Biochemist: The target is a lectin-like protein from Colletotrichum higginsianum (partial sequence, accession CCF41523).

Target sequence: MRSTLMITAVVGLFMGSVWSQSQTPDGSCGGINKFLCNNPAFGSCCSSSGYCGTGMDYCGQGCQATFSNSTTSCMTKPPSSNGNCGGAENITCSGGPYDGSCCSKYGFCGKTASFCSTLGGCQAEFGAACTLP

Starting nanobody: EVQLVESGGGLVQTGDSLRLSCAASGSTSGINGVAWFRQAPGKQRELVARVYSSGRIYYADFAKVRFTISRDTAKQTVYLQMSSLRPEDTAVYYCAVDKKGKRYWGQGTQVTVSS

A model of the two together, with the target as the first chain:
């Protein structure tokens, strides 16, 4: 901080913001209210739609780790729910509605050669085994 | 898609009882719970009671003495039995379903309790 007076004011605002992140009262999470899924009545994972719950619909793809009970509540390698795969969320084509699909180099689940070819850049970590060539 | 239809609201007097119904139609796969909420004039919408898919029930403090939530799984219907109604119970009552990470709302039913 470059100014003692400015630092004091900024710290005060930051501390106030921390108090607005509290346990969910109704099963909602994240969003404007920034509620956390640390209420055992509602489940531990904050879904992409901002509701607390358990299972793949809440802890899988799109799970908001920041508003979940802990940073490990979300699945580390969630099955794809929309046909996307790979990326920072480590989405896999395996284990969900796209099970058996390969992850293409563009991050989409599919079963044809354009998705599964090793030469074409198939991502073996995020789906079914890639095929040669 | 789940569709929710509330019924049973109306104008009643202090001390009366009402039974609200929430009929669900459409796919029931992936439902995590069904709940009643209410929104009084000038107030936030608030949870009244919830039935989890496990059968576990939660009541808000204001509801746990006078209100009873129940379900008929054969009819896909959830009920809210309200007794000893007070003017402060005047609100629009909403049924909500949590399904596949989302919450779906009915249109609401008005409950008005006159003194």
């Amino acid at each position: 901080m470059r100014s003692t007076l400015m630092i004091t004011a900024v710290v005060g605002l930051f501390m106030g913001s921390v108090w607005s992140q509290s346990q969910t009262p109704d099963g909602s999470c994240g969003g404007i209210n920034k509620f956390l899924c640390n209420n055992p009545a509602f489940g531990s994972c904050c879904s992409s739609s901002g509701y607390c719950g358990t299972g793949m619909d809440y802890c899988g793809q799109g799970c908001q780790a920041t508003f979940s009970n802990s940073t490990t509540s979300c699945m580390t390698k969630p099955p794809s729910s929309n046909g996307n795969c790979g990326g920072a969320e480590n989405i896999t084509c395996s284990g969900g509605p796209y099970d058996g699909s390969c992850c293409s180099k563009y991050g989409f689940c599919g079963k044809t050669a354009s998705f599964c070819s090793t030469l074409g850049g198939c991502q073996a970590e995020f789906g079914a085994a890639c095929t040669l060539p | 898609e789940v569709q929710l239809v509330e019924s049973g609201g109306g104008l009643v007097q202090t001390g009366d009882s009402l039974r609200l119904s929430c009929a669900a139609s459409g796919s029931t796969s992936g439902i995590n719970g069904v709940a009643w909420f209410r929104q009084a004039p000038g107030k936030q919408r608030e949870l009244v009671a919830r039935v989890y898919s496990s059968g576990r029930i939660y009541y808000a403090d204001f509801a746990k003495v006078r209100f009873t939530i129940s379900r008929d799984t054969a009819k896909q219907t959830v009920y809210l039995q309200m007794s000893s109604l007070r003017p402060e119970d005047t609100a629009v009552y909403y049924c909500a379903v949590d399904k596949k990470g989302k919450r779906y709302w009915g249109q609401g039913t008005q409950v008005t309790v006159s003194s």

Structural biologist: The structures and binding changes all come from computational models of the interface, not from measurements.

Biochemist: The first mutant has isoleucine in place of Lys100 and lysine in place of Arg103, both in CDR3. Would swapping the parent sequence for it improve our hit?

Structural biologist: Lys100 rests against target Asp57, while Arg103 hydrogen-bonds to the backbone of target Asp26 and lies against target Tyr51. No, the prediction is a large setback. No reliable binding pose emerges. Lysine may be a poor substitute for arginine's flat guanidinium group, or Asp57 may need a positive neighbour.

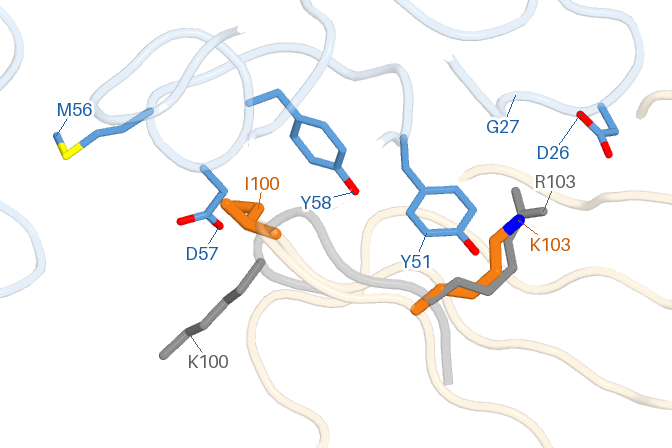
Isoleucine in place of Lys100 and lysine in place of Arg103 are overlaid on the parent pose, with old side chains gray, new ones orange and target residues, including Asp26, Tyr51 and Asp57, blue. Only one of the repeated predictions is pictured each time, with dashes for its possible hydrogen bonds; some don't hold up in repeat predictions, and the text doesn't count them.

Biochemist: How would you classify isoleucine in place of Gly30 with lysine in place of Gly101: affinity-enhancing, affinity-reducing or neutral?

Structural biologist: Gly30 in CDR1 grazes target Asp57, and the backbone of Gly101 in CDR3 hydrogen-bonds to target Ser47. The pair is predicted to be strongly affinity-reducing. The complex becomes uncertain, perhaps because one of these loops needs glycine's backbone freedom.

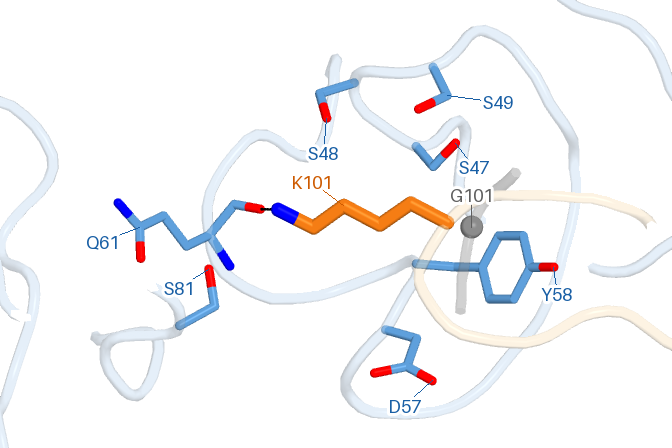
Lysine in place of Gly101 is shown near target Ser47, Asp57 and Tyr58.

Biochemist: Could aspartate in place of Lys99 and phenylalanine in place of Lys102 give a tighter hold?

Structural biologist: These CDR3 lysines only brush the target, Lys99 at its Tyr58 and Lys102 at its Ser49 and Tyr51. No, expect a much looser hold. There is no dependable pose, and such faint original contacts don't explain why.

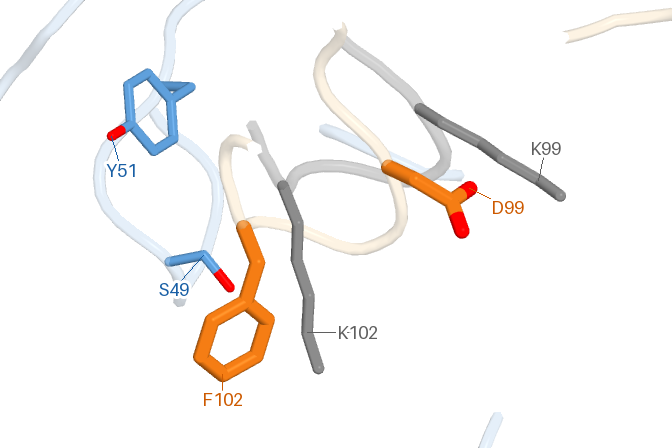
Aspartate in place of Lys99 and phenylalanine in place of Lys102 are overlaid on the parent pose, with target Ser49 and Tyr51.

Biochemist: What happens to target engagement with histidine in place of Tyr52 and leucine in place of Gly101?

Structural biologist: Tyr52 in CDR2 sits against target Ala41 and hydrogen-bonds to its backbone, while Gly101 bonds to target Ser47. Predicted engagement is far weaker. The nanobody has no clear placement. Leucine may restrict the CDR3 backbone, though histidine could contribute.

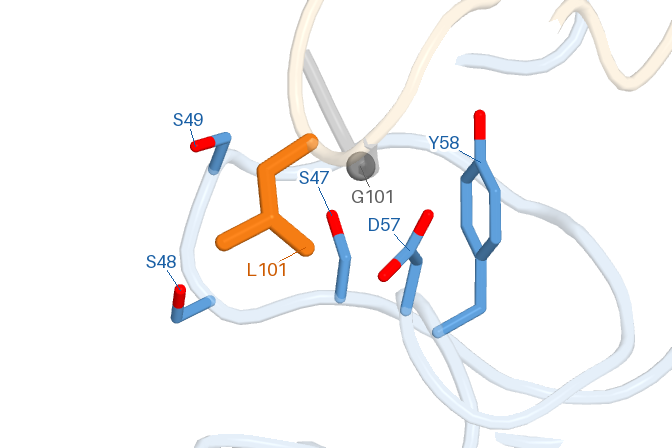
Leucine in place of Gly101 is shown near target Ser47, Ser49 and Tyr58.

Biochemist: True or false: tryptophan in place of Tyr52, again with leucine in place of Gly101, changes binding very little.

Structural biologist: The same contacts with target Ala41 and Ser47 are involved. False; modelled binding deteriorates sharply. The pose is again unresolved. Two different rings at 52 give the same outcome, which casts suspicion on the shared leucine without isolating it.

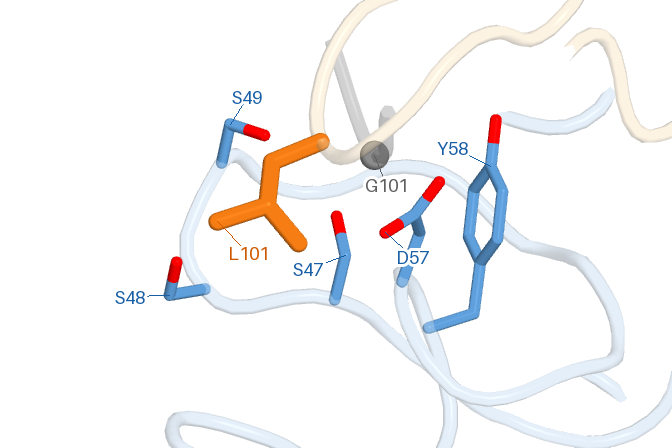
Leucine in place of Gly101 appears with target Ser47, Asp57 and Tyr58.

Biochemist: Does threonine in place of Ile57, with alanine in place of Lys102, compromise binding?

Structural biologist: Ile57 in CDR2 has no consistent target contact, and Lys102 skims target Ser49 and Tyr51. No, it's a predicted improvement, and this becomes the parent sequence. Thr57 and Ala102 contact the target as little as their predecessors. Elsewhere, binder framework residue Leu47 gains packing against target Asp26, and binder Tyr58 against target Phe42, while binder Asn32 loses its hydrogen bond to target Tyr58. The benefit may come indirectly, from a shift in how the nanobody sits.

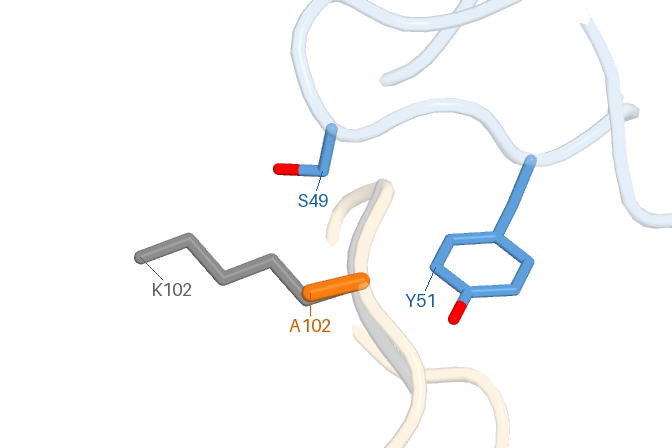
Alanine in place of Lys102 is shown beside target Ser49 and Tyr51.

Biochemist: Would tyrosine in place of Asp98 and alanine in place of Arg103 improve on this new parent sequence?

Structural biologist: Asp98 in CDR3 lightly contacts target Tyr58, and Arg103 spans target Asp26 and Tyr51. No, it computes as a major setback. No convincing complex forms. Alanine cannot supply arginine's side-chain hydrogen bond or broad packing surface, a plausible cause, although the added tyrosine might also interfere.

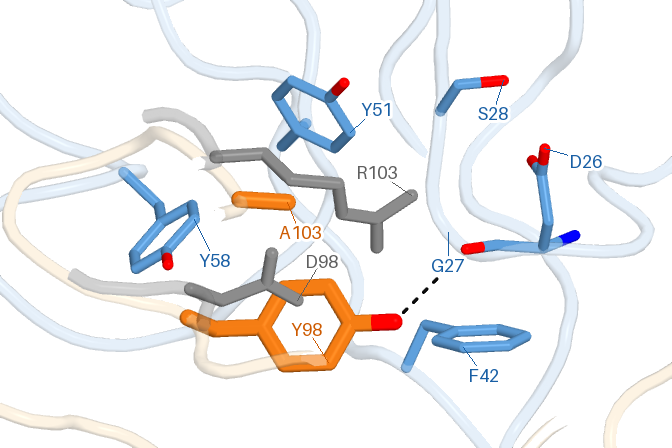
Tyrosine in place of Asp98 and alanine in place of Arg103 appear with target Asp26, Tyr51 and Tyr58.

Biochemist: Classify tryptophan in place of Lys99 with isoleucine in place of Gly101.

Structural biologist: Lys99 just reaches target Tyr58, and Gly101 makes its backbone bond to target Ser47. The model calls this strongly affinity-reducing. It finds no trustworthy pose. Beta-branched isoleucine allows far fewer backbone shapes than glycine, which may matter here.

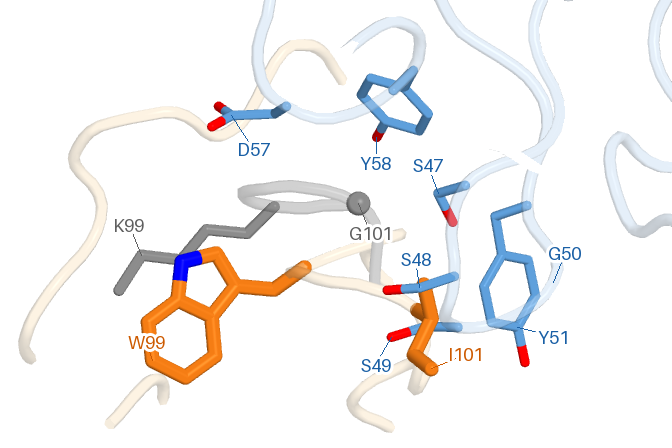
Tryptophan in place of Lys99 and isoleucine in place of Gly101 are overlaid on the parent pose, near target Ser47, Tyr51 and Tyr58.

Biochemist: Could tryptophan in place of the binder's Tyr58 and serine in place of Gly101 tighten the hold?

Structural biologist: That CDR2 tyrosine lies against target Ala41 and Phe42, while Gly101 bonds to target Ser47. No, the predicted hold is far looser. The binding mode is uncertain. Even a small side chain may be unwelcome at 101, or tryptophan may fit poorly at 58.

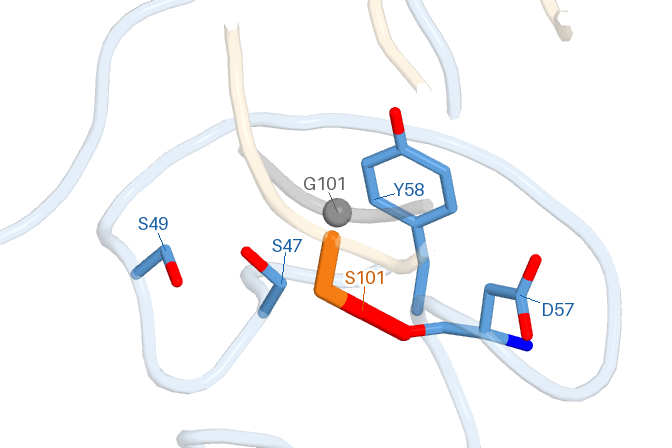
Serine in place of Gly101 is shown near target Ser47, Asp57 and Tyr58.

Biochemist: Predict engagement with serine in place of Asp98 and alanine in place of Gly101.

Structural biologist: Asp98 grazes target Tyr58, and Gly101 has its bond to target Ser47. I expect much weaker engagement. No pose stands out. That again fits a preference for glycine, though Asp98 could also help shape the loop.

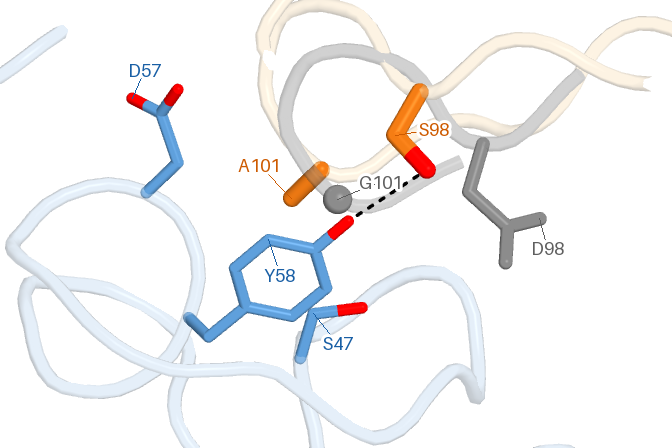
Serine in place of Asp98 and alanine in place of Gly101 appear with target Ser47, Asp57 and Tyr58.

Biochemist: True or false: isoleucine in place of Asn32 and asparagine in place of Lys100 change binding very little.

Structural biologist: Asn32 in CDR1 leans on target Tyr58, and Lys100 on target Asp57. False; predicted binding deteriorates. Ile32 packs against target Gly53 and Tyr58, but Asn100 only brushes target Asp57 and Tyr58. Binder Leu47 and Tyr58 also lose their packing against target Asp26 and Phe42, respectively. Removing a long, positive side chain beside an aspartate may account for the decline.

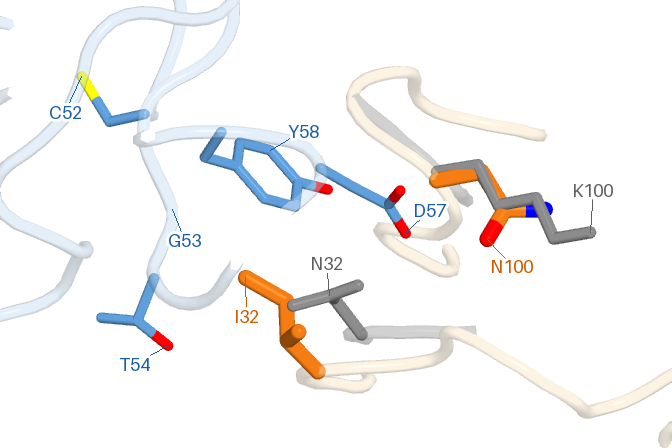
Isoleucine in place of Asn32 and asparagine in place of Lys100 appear with target Gly53, Asp57 and Tyr58.

Biochemist: Does phenylalanine in place of Arg56, with lysine in place of binder Tyr58, compromise binding?

Structural biologist: In CDR2, Arg56 skims target Pro40 and Ala41, and Tyr58 covers target Ala41 and Phe42. Yes, predicted binding is badly compromised. The nanobody cannot be placed reliably. A flexible, charged lysine probably suits that nonpolar patch less than a ring does, but either mutation could be responsible.

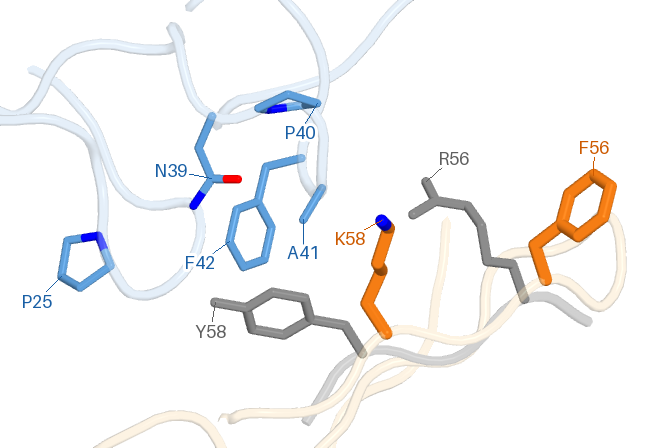
Phenylalanine in place of Arg56 and lysine in place of binder Tyr58 appear with target Pro40, Ala41 and Phe42.

Biochemist: Would a mutant with valine in place of Asn32 and tryptophan in place of Arg50 improve our hit?

Structural biologist: Asn32 rests on target Tyr58, and Arg50 in CDR2 on target Phe42. Yes, a computed improvement, so both mutations join the parent sequence. Val32 and Trp50 keep those partners, although binder Leu47 stops packing against target Phe42, and binder Tyr52 against target Ala41. An indole may suit a phenyl ring better than charged arginine does, and valine offers the tyrosine a nonpolar surface. Their contributions can't be separated.

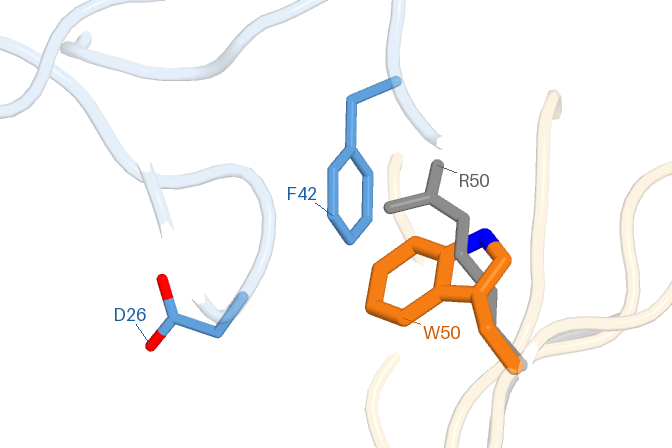
Tryptophan in place of Arg50 is shown with target Asp26 and Phe42.

Biochemist: What follows for engagement with arginine back in place of Trp50 and phenylalanine in place of Tyr52?

Structural biologist: Trp50 lies against target Phe42, and Tyr52 hydrogen-bonds to the backbone of target Ala41. Expect far weaker engagement. No credible pose remains. Losing the indole may hurt, but earlier parents docked with Arg50, so its combination with Phe52 or Val32 may be the trouble.

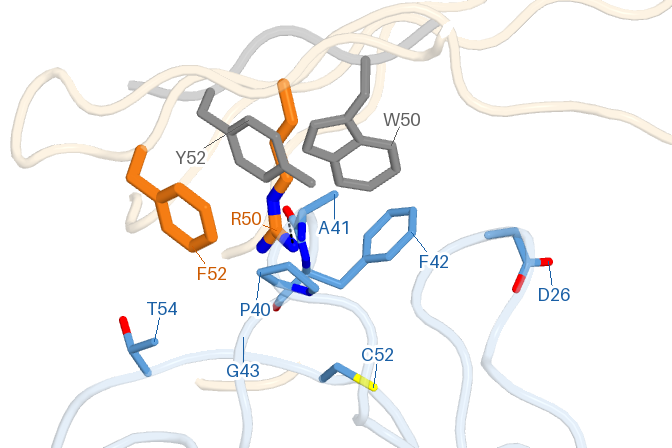
Arginine in place of Trp50 and phenylalanine in place of Tyr52 appear with target Asp26, Ala41 and Phe42.

Biochemist: Could threonine in place of Val34 and valine in place of Tyr52 give a tighter hold?

Structural biologist: Val34 in CDR1 makes no lasting target contact, and Tyr52 has that bond to target Ala41. Yes, the modelled hold is tighter, and this becomes the parent sequence. Thr34 still lacks a steady contact, and Val52 only grazes Ala41. That target residue's backbone now hydrogen-bonds to binder Trp50 and loses a bond to binder Arg56, while binder Tyr58 gains one to target Asn39. A smaller residue at 52 may let the neighbouring rings settle, though Thr34 could contribute indirectly.

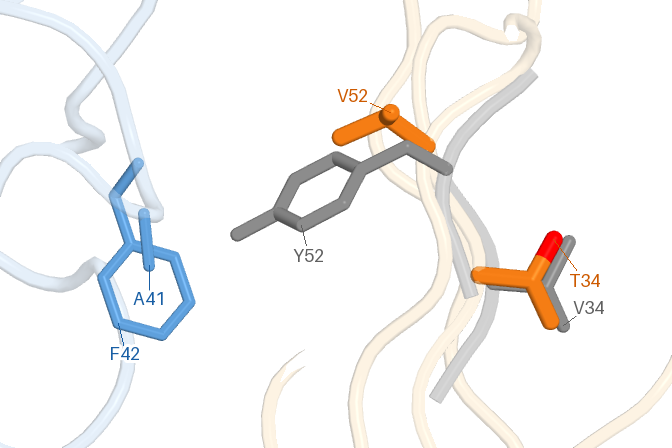
Threonine in place of Val34 and valine in place of Tyr52 appear with target Ala41 and Phe42.

Biochemist: Predict the consequence of methionine in place of binder Tyr58 and alanine in place of Gly101.

Structural biologist: Binder Tyr58 bonds to target Asn39 and covers target Ala41 and Phe42. The Gly101 backbone now bonds to target Ser47 and Tyr58. Predicted engagement is much weaker. Met58 keeps the packing but lacks the hydrogen bond. Ala101 keeps both backbone bonds and adds packing against target Asp57 and Tyr58, while binder Lys100 loses its packing against Asp57. So alanine can fit, and the cost may lie in the disturbed lysine contact or the missing tyrosine hydroxyl.

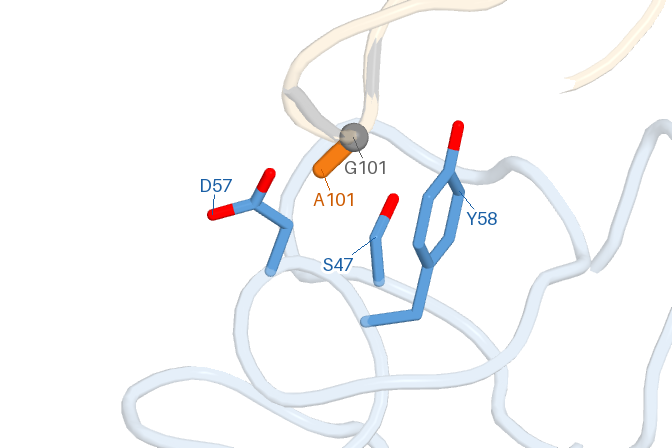
Alanine in place of Gly101 is shown with target Ser47, Asp57 and Tyr58.

Biochemist: Which design comes out best overall?

Structural biologist: The current parent sequence: EVQLVESGGGLVQTGDSLRLSCAASGSTSGIVGTAWFRQAPGKQRELVAWVVSSGRTYYADFAKVRFTISRDTAKQTVYLQMSSLRPEDTAVYYCAVDKKGARYWGQGTQVTVSS

It carries Val32, Thr34, Trp50, Val52, Thr57 and Ala102. It is predicted to bind far better than the starting nanobody, with moderate confidence in the interface.

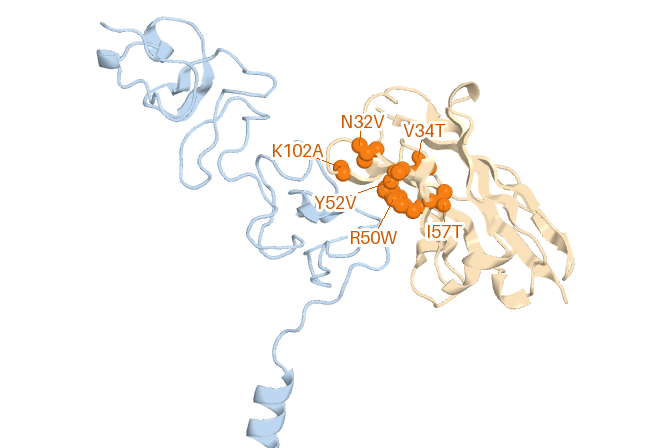
The final complex shows the target in pale blue and the binder in pale orange, with side chains that differ from the start as orange spheres.

Biochemist: What does this target want from a binder?

Structural biologist: The predictions favor CDR2 aromatics that can also hydrogen-bond. Trp50 and Tyr58 both cover target Phe42, bonding respectively to the target's Ala41 backbone and Asn39, with a small valine accepted nearby at binder position 52. Nonpolar Val32 meets target Tyr58, and framework Phe37 and Leu47 meet target Asp26.

In CDR3, they favor long, positive side chains, with Lys100 against target Asp57 and Arg103 across target Asp26 and Tyr51, plus Gly101 offering its backbone to target Ser47 and Tyr58. They argue against replacing those three or binder Tyr58, since every mutant that did so fared worse. Because the mutations came in pairs, each single-position preference remains an inference.